A glutamate at the end of a helix stands out in this site on the Primosomal protein N' 3' DNA-binding domain-containing protein from Aspergillaceae: four consecutive residues of the starting antibody's CDR-H3 loop gather around it. Nearby lie a small hydrophobic patch and a second helix bearing two lysines.

The target sequence is: MTYNLSIEVFGPGDSPTHRSHWGFMINKPGNLEFGDLLQVEVIDSDRLWYGFAPRYATKIIDKAAVGMCKIADLTSQQRHDVIKVIEKVPAPRDSIGRCQDWTFDALLSLEIEELVPSGTSEFWKGMIGRPAREVAAACGTKWTAF

The starting antibody Fv is: VH: QVQLQESGPGLVKPSETLSLTCTVSGFSVRLQNLHWVRQAPGKGLEWLGVIYHTRITDYNTPFTSRLTISVDTSKNQFSLKLSSVTAADTAVYYCARQLNLTLDHWGQGTLVTVSS VL: EIVLTQSPDFQSVTPKEKVTITCRASQSVGSYLHWYQQKPDQSPKLLIKHASQLESGIPSRFSGSGSGTDFTLTINSLEAEDAATYYCQQSESDLWTFGQGTKLEIK

Computed backbone of the complex, before any changes:
Amino acid sequence: MTYNLSIEVFGPGDSPTHRSHWGFMINKPGNLEFGDLLQVEVIDSDRLWYGFAPRYATKIIDKAAVGMCKIADLTSQQRHDVIKVIEKVPAPRDSIGRCQDWTFDALLSLEIEELVPSGTSEFWKGMIGRPAREVAAACGTKWTAF
Amino acid sequence: QVQLQESGPGLVKPSETLSLTCTVSGFSVRLQNLHWVRQAPGKGLEWLGVIYHTRITDYNTPFTSRLTISVDTSKNQFSLKLSSVTAADTAVYYCARQLNLTLDHWGQGTLVTVSS
Amino acid sequence: EIVLTQSPDFQSVTPKEKVTITCRASQSVGSYLHWYQQKPDQSPKLLIKHASQLESGIPSRFSGSGSGTDFTLTINSLEAEDAATYYCQQSESDLWTFGQGTKLEIK
Repeated sequence: MTYNLSIEVFGPGDSPTHRSHWGFMINKPGNLEFGDLLQVEVIDSDRLWYGFAPRYATKIIDKAAVGMCKIADLTSQQRHDVIKVIEKVPAPRDSIGRCQDWTFDALLSLEIEELVPSGTSEFWKGMIGRPAREVAAACGTKWTAF
Repeated sequence: QVQLQESGPGLVKPSETLSLTCTVSGFSVRLQNLHWVRQAPGKGLEWLGVIYHTRITDYNTPFTSRLTISVDTSKNQFSLKLSSVTAADTAVYYCARQLNLTLDHWGQGTLVTVSS
Repeated sequence: EIVLTQSPDFQSVTPKEKVTITCRASQSVGSYLHWYQQKPDQSPKLLIKHASQLESGIPSRFSGSGSGTDFTLTINSLEAEDAATYYCQQSESDLWTFGQGTKLEIK
């Protein structure tokens, strides 16, 4: 059994103060209805603190979702490995880091465990703060628009 | 090629701090999750703790008040400090690298004896 | 804390025989159970990862099976160099643990 691992992008991110939200999406190939979303969400807006907020068997496409970029193929075992690795990545609590910064840290953790291709974390580090349309263009054929 | 090498004093007096360094080559300590494991003479393996590339640590429960794991990226090293040692801390100490949620490369180990 | 209990503690074995070592976890570890070999005066070496995945460079006579709480390491035709102590280890918990070890000696 093979799964897709993608970075899903929510919101257009057209303003420096309103970045897109990023999360990891795990879905079976050909199933664009439901998947597992691994992400962080704000838990204290005054301090800008985040908490790990996974959503399993959730709708992939919603009104905020712009698209997703496939970053890896996973076996069933590797799907479990991805979840274990990502849940250990500390959510931002320094009043500075946001979801995209956490996504970079998570990608680095995945890359260190060889669950994503070499160079994946560096590519997404370069995407931090960019509008969704620029991210989509940079992803090329790996991008699925919604 | 990945290599890890433990170094430090082989003899430590009771109540003092045991301090060990792991020097690595073939990878950067900045970008890895790094573990310490020990083995008392004639006994089994005991996991001590991990430092993640994010600098978060997890320590085995008996050691939470005495153990510190840290990284020196400029020297490509990571370290163990264990305070208030007793004879029960006599062991071979191993450093190891995490891959696939396992320990795929280990140092050769260094014996530390706690004796007055 | 997840306690791993191995059986047997010690086994004296004849070359060419099939050897089975078990590891029981005090609670489910899913597939996050790994096996290491430690020869005398050497560092541990990873043999099997995620219950059943053979590490690169490990002979095919080694195999692993199980999930949840009950796991088995099998050596299908023991060779003399397999005399060693074998450890199971779990990475399901944030606090990793090893089994107490199983020592194999050649008759």

Antibody residues carry the prefix H: or L: for the heavy or light chain and are numbered sequentially along each chain. Target residues, such as that glutamate, E113, have no prefix. All structures and binding effects here are computed, so experiments might show something different. Each mutant is made from, and compared with, the working design, meaning the best one so far.

## Mutant 1

The pair H:Q98->R + L:S31->N is predicted to diminish binding. In CDR-H3, H:Q98 lies against E113 and hydrogen-bonds to it. Arginine makes a salt bridge there instead, and H:N33 gains a hydrogen bond to the same glutamate. In CDR-L1, however, asparagine loses the serine's hydrogen bond to Q77. Either that loss or the arginine's bulk may outweigh the new charge pair.

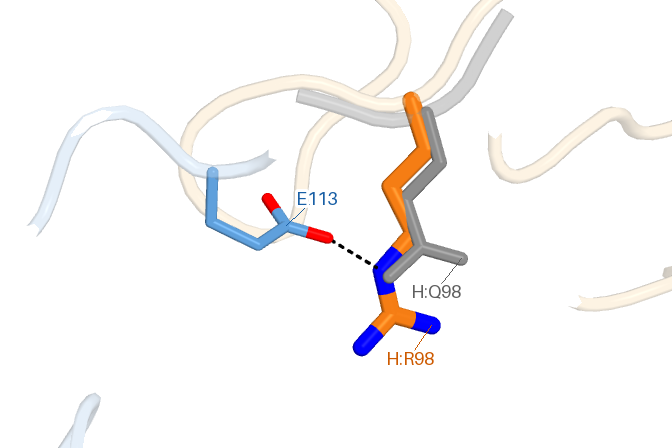
H:Q98->R beside E113, with the old side chain gray, the new one orange and the target residue blue. Here and below, any dashes link polar atoms that lie close in one sampled model; the discussion ignores those that don't recur across predictions.

## Mutant 2

With H:I56->K + L:E92->K, predicted affinity is much lower. H:I56 in CDR-H2 ordinarily rests on P90, while L:E92 in CDR-L3 holds K84 through a salt bridge and a backbone hydrogen bond. The mutant cannot be placed reliably on the target. Repulsion between L:K92 and K84 is a plausible cause, although the two mutations are not tested separately.

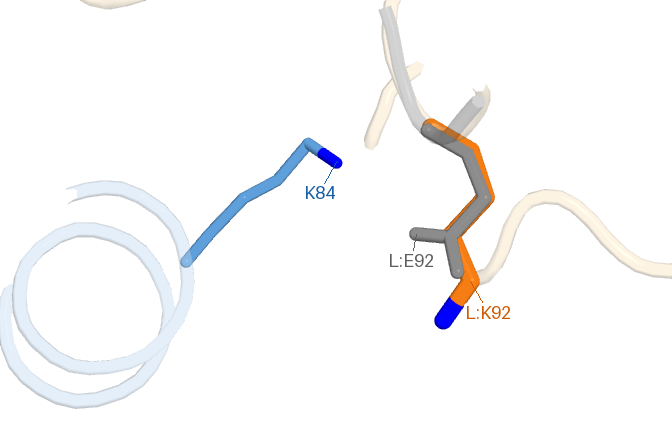
L:E92->K shown with target K84.

## Mutant 3

L:D94->F is predicted to destabilize the complex severely. The CDR-L3 aspartate lies against K88 and forms a salt bridge with it. No dependable binding geometry emerges for phenylalanine, which is larger and cannot balance the lysine's charge. This suggests that a small acidic side chain suits the position.

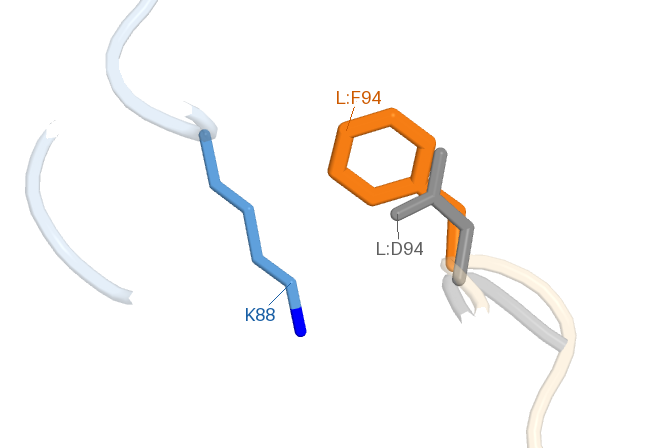
L:D94->F shown with target K88.

## Mutant 4

L:Y32->W is computed to be highly unfavorable. This CDR-L1 tyrosine packs against H80 and K84 and hydrogen-bonds to D81 and to the backbone of H80 and D81. The mutant's placement is too uncertain to assign contacts. Tryptophan remains aromatic, but its larger ring system and lack of a hydroxyl may disturb that close fit.

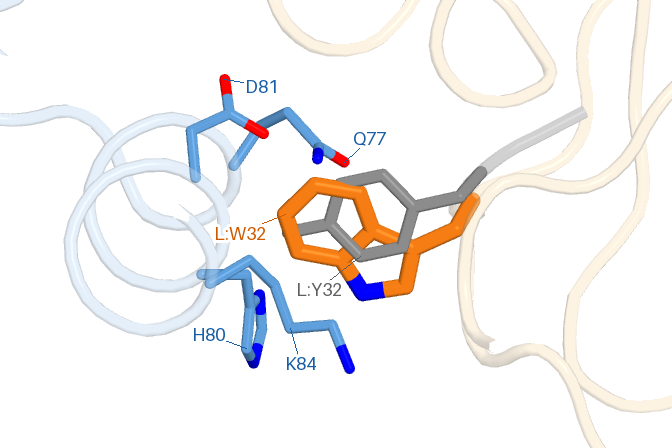
L:Y32->W with target Q77, H80, D81 and K84.

## Mutant 5

H:L99->I is predicted to diminish binding sharply. The CDR-H3 leucine lies against E113 and E114, whereas its isomer yields no trustworthy model of the complex. Isoleucine branches at the beta carbon, next to the backbone, and may therefore distort the stretch of loop where H:N100 and H:L101 make backbone hydrogen bonds to E113.

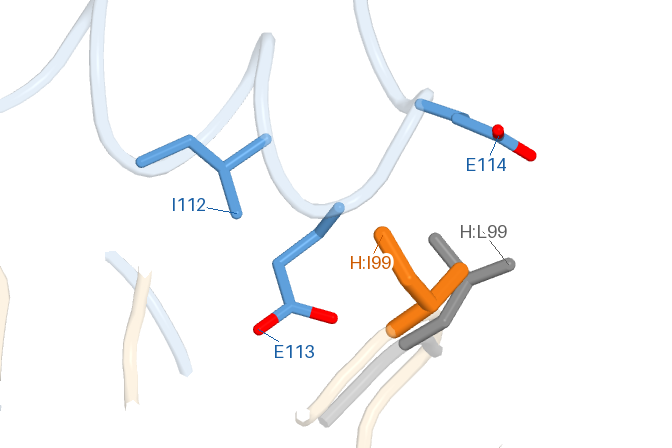
H:L99->I with target I112, E113 and E114.

## Mutant 6

H:H53->A + H:D58->F leaves predicted affinity about the same. Both positions are in CDR-H2. The histidine contacts L108, S109 and I112 and hydrogen-bonds to S109, while alanine only grazes I112. Phenylalanine gives up the aspartate's salt bridge to K88, and L:D94 also stops packing against that lysine. The contacts do not explain why these losses cost so little.

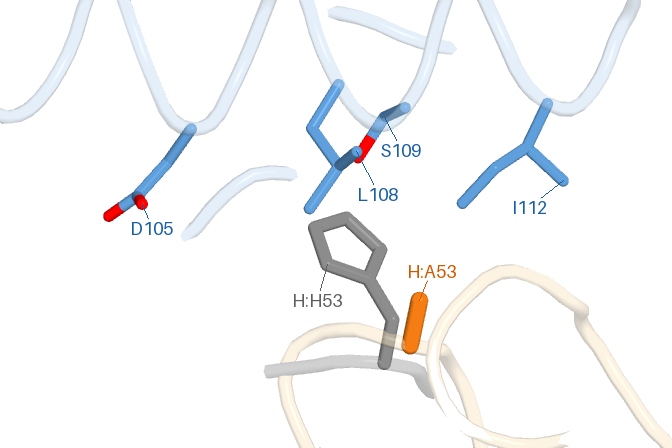
H:H53->A with target D105, L108, S109 and I112.

## Mutant 7

Together, H:N33->H + L:Q53->E are predicted to destabilize the complex. In CDR-H1, an asparagine that scarcely reaches E113 becomes a histidine resting on I112, and H:H53 gains packing against D105 and a hydrogen bond to its backbone. The CDR-L2 residue only brushes Q77 in either form. The added contacts give no clear reason for the decline.

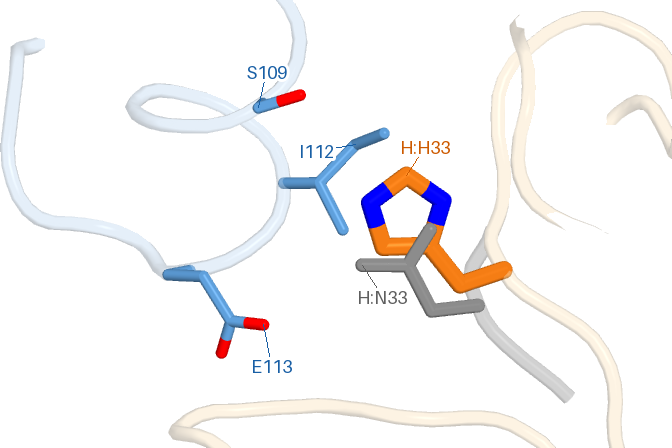
H:N33->H with target S109, I112 and E113.

## Mutant 8

Predicted affinity is lower for H:I56->L. Both side chains pack against P90 in a target loop, so the contact itself survives. The difference may lie in finer shape matching, or in how a beta-branched residue supports CDR-H2. The starting antibody remains the working design.

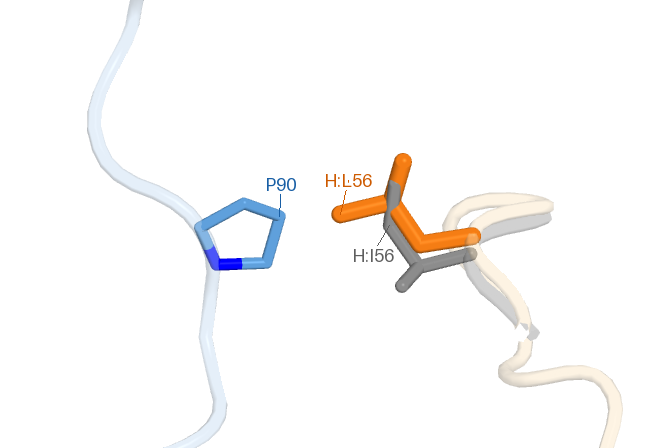
H:I56->L shown with target P90.

## Mutant 9

The CDR-H1 pair H:L31->K + H:N33->H is predicted to boost binding and becomes the working design. Lysine keeps the leucine's contact with L108 and adds a salt bridge to E122. Its hydrocarbon stem and charged tip suit a hydrophobic patch with an acidic rim.

H:H33 again rests on I112, H:H53 again engages D105, and H:N100 gains a hydrogen bond to E114. Some packing is lost: H:H53 against S109, H:I56 against P90 and H:L99 against E113. Because mutant 7 also carries H:H33, the lysine is a tempting explanation, but neither mutation is tested alone.

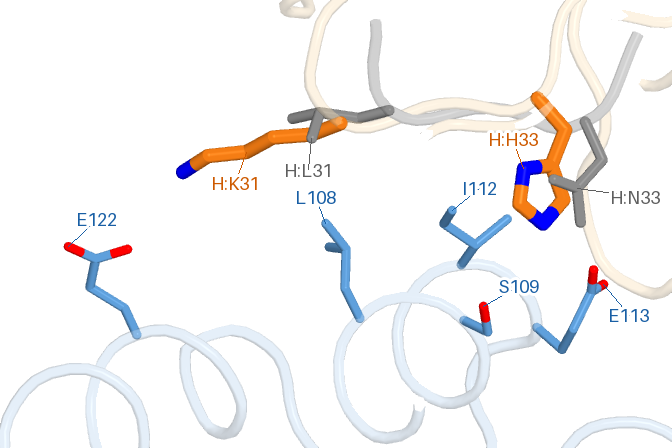
H:L31->K + H:N33->H with target L108, S109, I112, E113 and E122.

## Mutant 10

H:Q98->L + H:L99->T is computed to be strongly unfavorable. Leucine cannot make the glutamine's hydrogen bond to E113 and hardly meets the target. Threonine preserves the contact with E114, and H:H53 regains packing against S109. The missing hydrogen bond may be responsible, as may the threonine, which is beta-branched like the isoleucine of mutant 5.

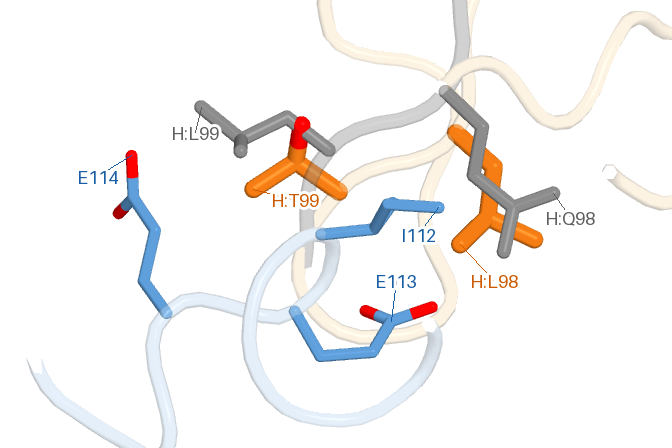
H:Q98->L + H:L99->T with target I112, E113 and E114.

## Mutant 11

H:L99->A is predicted to stabilize the complex greatly and is carried forward. Leucine packs against E114, whereas alanine only skims I112, E113 and E114, so added contact cannot explain the gain. One inference is that removing a branched side chain relieves crowding or strain as CDR-H3 settles around E113. A residue can touch the target and still be a burden.

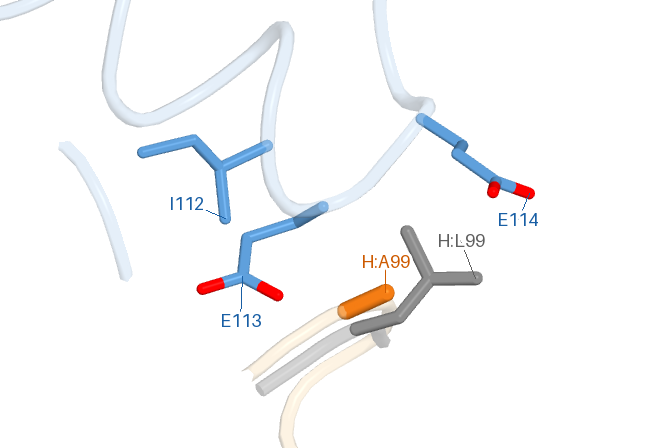
H:L99->A with target I112, E113 and E114.

## Mutant 12

Predicted affinity is essentially unchanged by H:K31->N + H:A99->R, and the pair is not kept. Asparagine retains the contact with L108 but loses the salt bridge to E122, while arginine reaches I112. These effects may cancel, or both may be small. Tolerance of a long arginine suggests that branching near the backbone matters more than size at H:99.

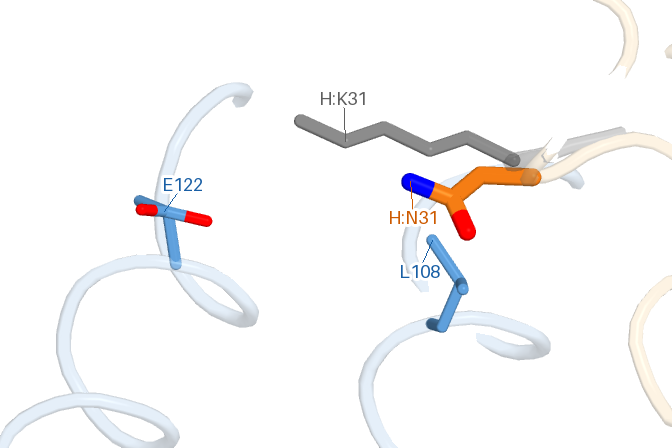
H:K31->N with target L108 and E122.

## Mutant 13

H:H33->R + H:H53->Q is predicted to diminish binding greatly. In the working design both histidines contact I112, and H:H53 also packs against D105 and L108 and hydrogen-bonds to S109 and the D105 backbone. The mutant has no reliable bound arrangement. Mutant 6 tolerates losing H:H53, which casts suspicion on the long, charged arginine, but that comparison involves a different replacement and background.

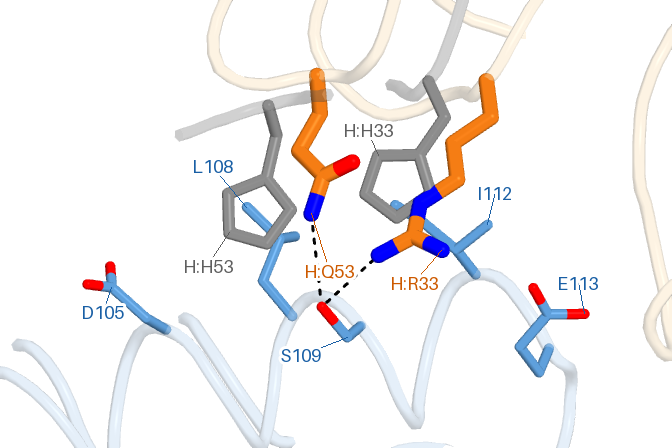
H:H33->R + H:H53->Q with target D105, L108, S109, I112 and E113.

## Mutant 14

H:S28->L + L:Q53->E is computed to be about neutral, so the working design stands. Neither the CDR-H1 position nor the CDR-L2 position makes lasting contact with the target before or after mutation, which is consistent with the lack of effect.

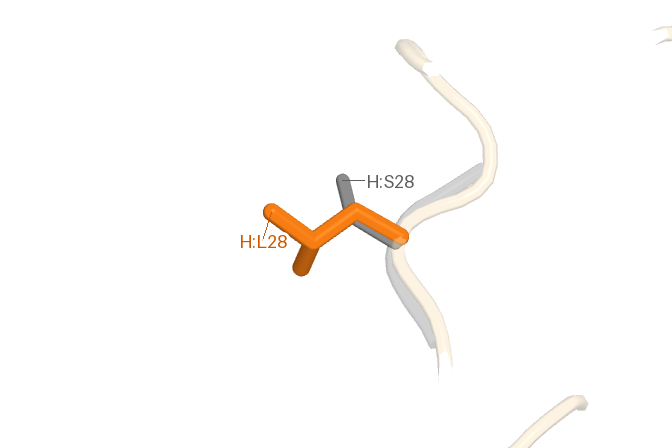
H:S28->L, with no target residue close enough to draw.

## Mutant 15

With H:S28->L + H:D104->R + L:E55->M, predicted affinity is higher, and all three mutations join the working design. None of these residues, old or new, holds a steady contact with the target. Elsewhere, H:N100 gains a hydrogen bond to the E113 backbone and loses packing against E114, while L:Y32 loses packing against H80.

The effect therefore seems indirect. Removing two acids from CDR-H3 and CDR-L2 and adding an arginine could suit the acidic surface around E113, or could adjust the shape of CDR-H3. No single mutation can be credited.

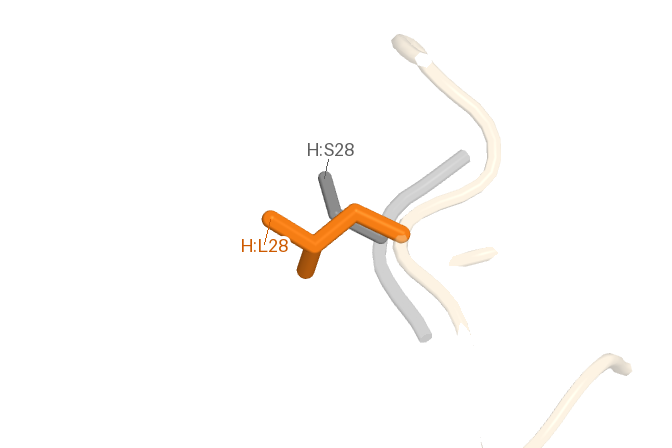
H:S28->L in close-up, with no target residue near enough to appear.

## Mutant 16

H:Q98->Y + L:Y32->S is predicted to destabilize the complex substantially. H:Y98 keeps a hydrogen bond to E113 and packs against it, but L:S32 loses the hydrogen bond to D81 and most contact with K84.

The interface also shifts. H:L101, L:S91 and L:E92 gain contacts with D81, K84 and H80, respectively, while H:K31 leaves L108, H:T54 leaves D105 and H:N100 loses its bond to the E113 backbone. Removing the light-chain ring is a plausible cause, though extra bulk in CDR-H3 may contribute.

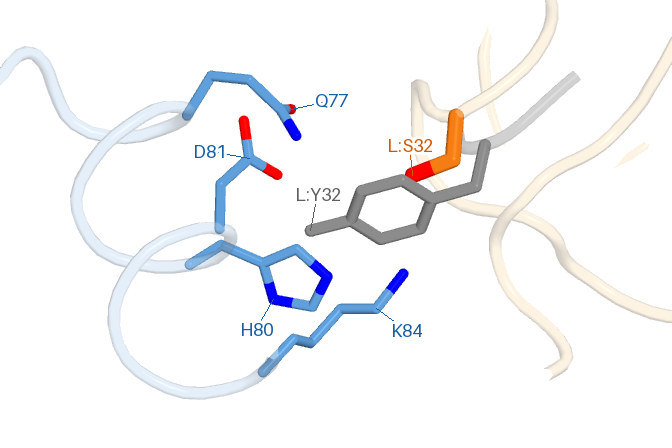
L:Y32->S with target Q77, H80, D81 and K84.

## Mutant 17

The combination H:K31->Q + L:Y32->W + L:E92->D is computed to be unfavorable. Glutamine stays against L108 but forfeits the salt bridge to E122. Aspartate preserves both interactions with K84, and tryptophan hydrogen-bonds to D81 while packing against H80 and K84. Tryptophan can thus be accommodated here, although mutant 4 suggests it carries a cost. The lost charge pair or the shorter acid could also contribute.

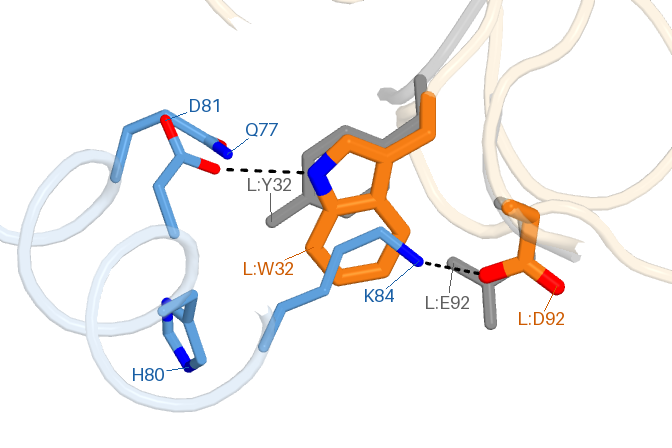
L:Y32->W + L:E92->D with target Q77, H80, D81 and K84.

## What the predictions favor

The best design overall is mutant 15, whose predicted affinity is much higher than that of the start. It carries H:S28->L + H:L31->K + H:N33->H + H:L99->A + H:D104->R + L:E55->M.

Its sequence is: VH: QVQLQESGPGLVKPSETLSLTCTVSGFLVRKQHLHWVRQAPGKGLEWLGVIYHTRITDYNTPFTSRLTISVDTSKNQFSLKLSSVTAADTAVYYCARQANLTLRHWGQGTLVTVSS VL: EIVLTQSPDFQSVTPKEKVTITCRASQSVGSYLHWYQQKPDQSPKLLIKHASQLMSGIPSRFSGSGSGTDFTLTINSLEAEDAATYYCQQSESDLWTFGQGTKLEIK

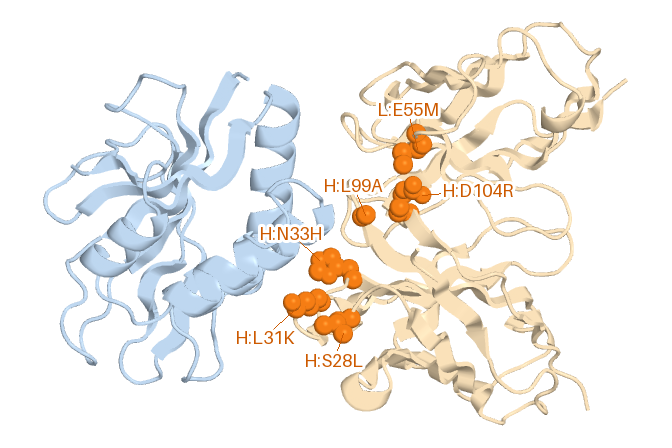
The whole final complex, with the target pale blue, the antibody pale orange and side chains that differ from the start as orange spheres.

Around E113, the predictions favor hydrogen bonds from a glutamine at H:98 and from the backbone of H:N100 and H:L101, with that leucine also packing against K84 and V85. Alanine is favored at H:99, and arginine appears tolerated.

Along the lysine-bearing helix, they favor acids at L:92 and L:94 to pair with K84 and K88, tyrosine at L:32 to engage D81 and K84, and a small hydroxyl side chain at L:31 for Q77. The additional salt bridge from H:D58 to K88 seems less important.

At the L108 and I112 patch, the favored combination is lysine at H:31, which also reaches E122, and histidine at H:33. H:H53 adds contacts there but may be replaceable. Less negative charge just outside the interface may also help.

The clearest things to avoid, each predicted to diminish binding greatly on its own, are isoleucine at H:99, phenylalanine at L:94 and tryptophan at L:32. Combined mutations argue more tentatively against lysine at L:92, serine at L:32, arginine at H:33 and replacement of H:Q98.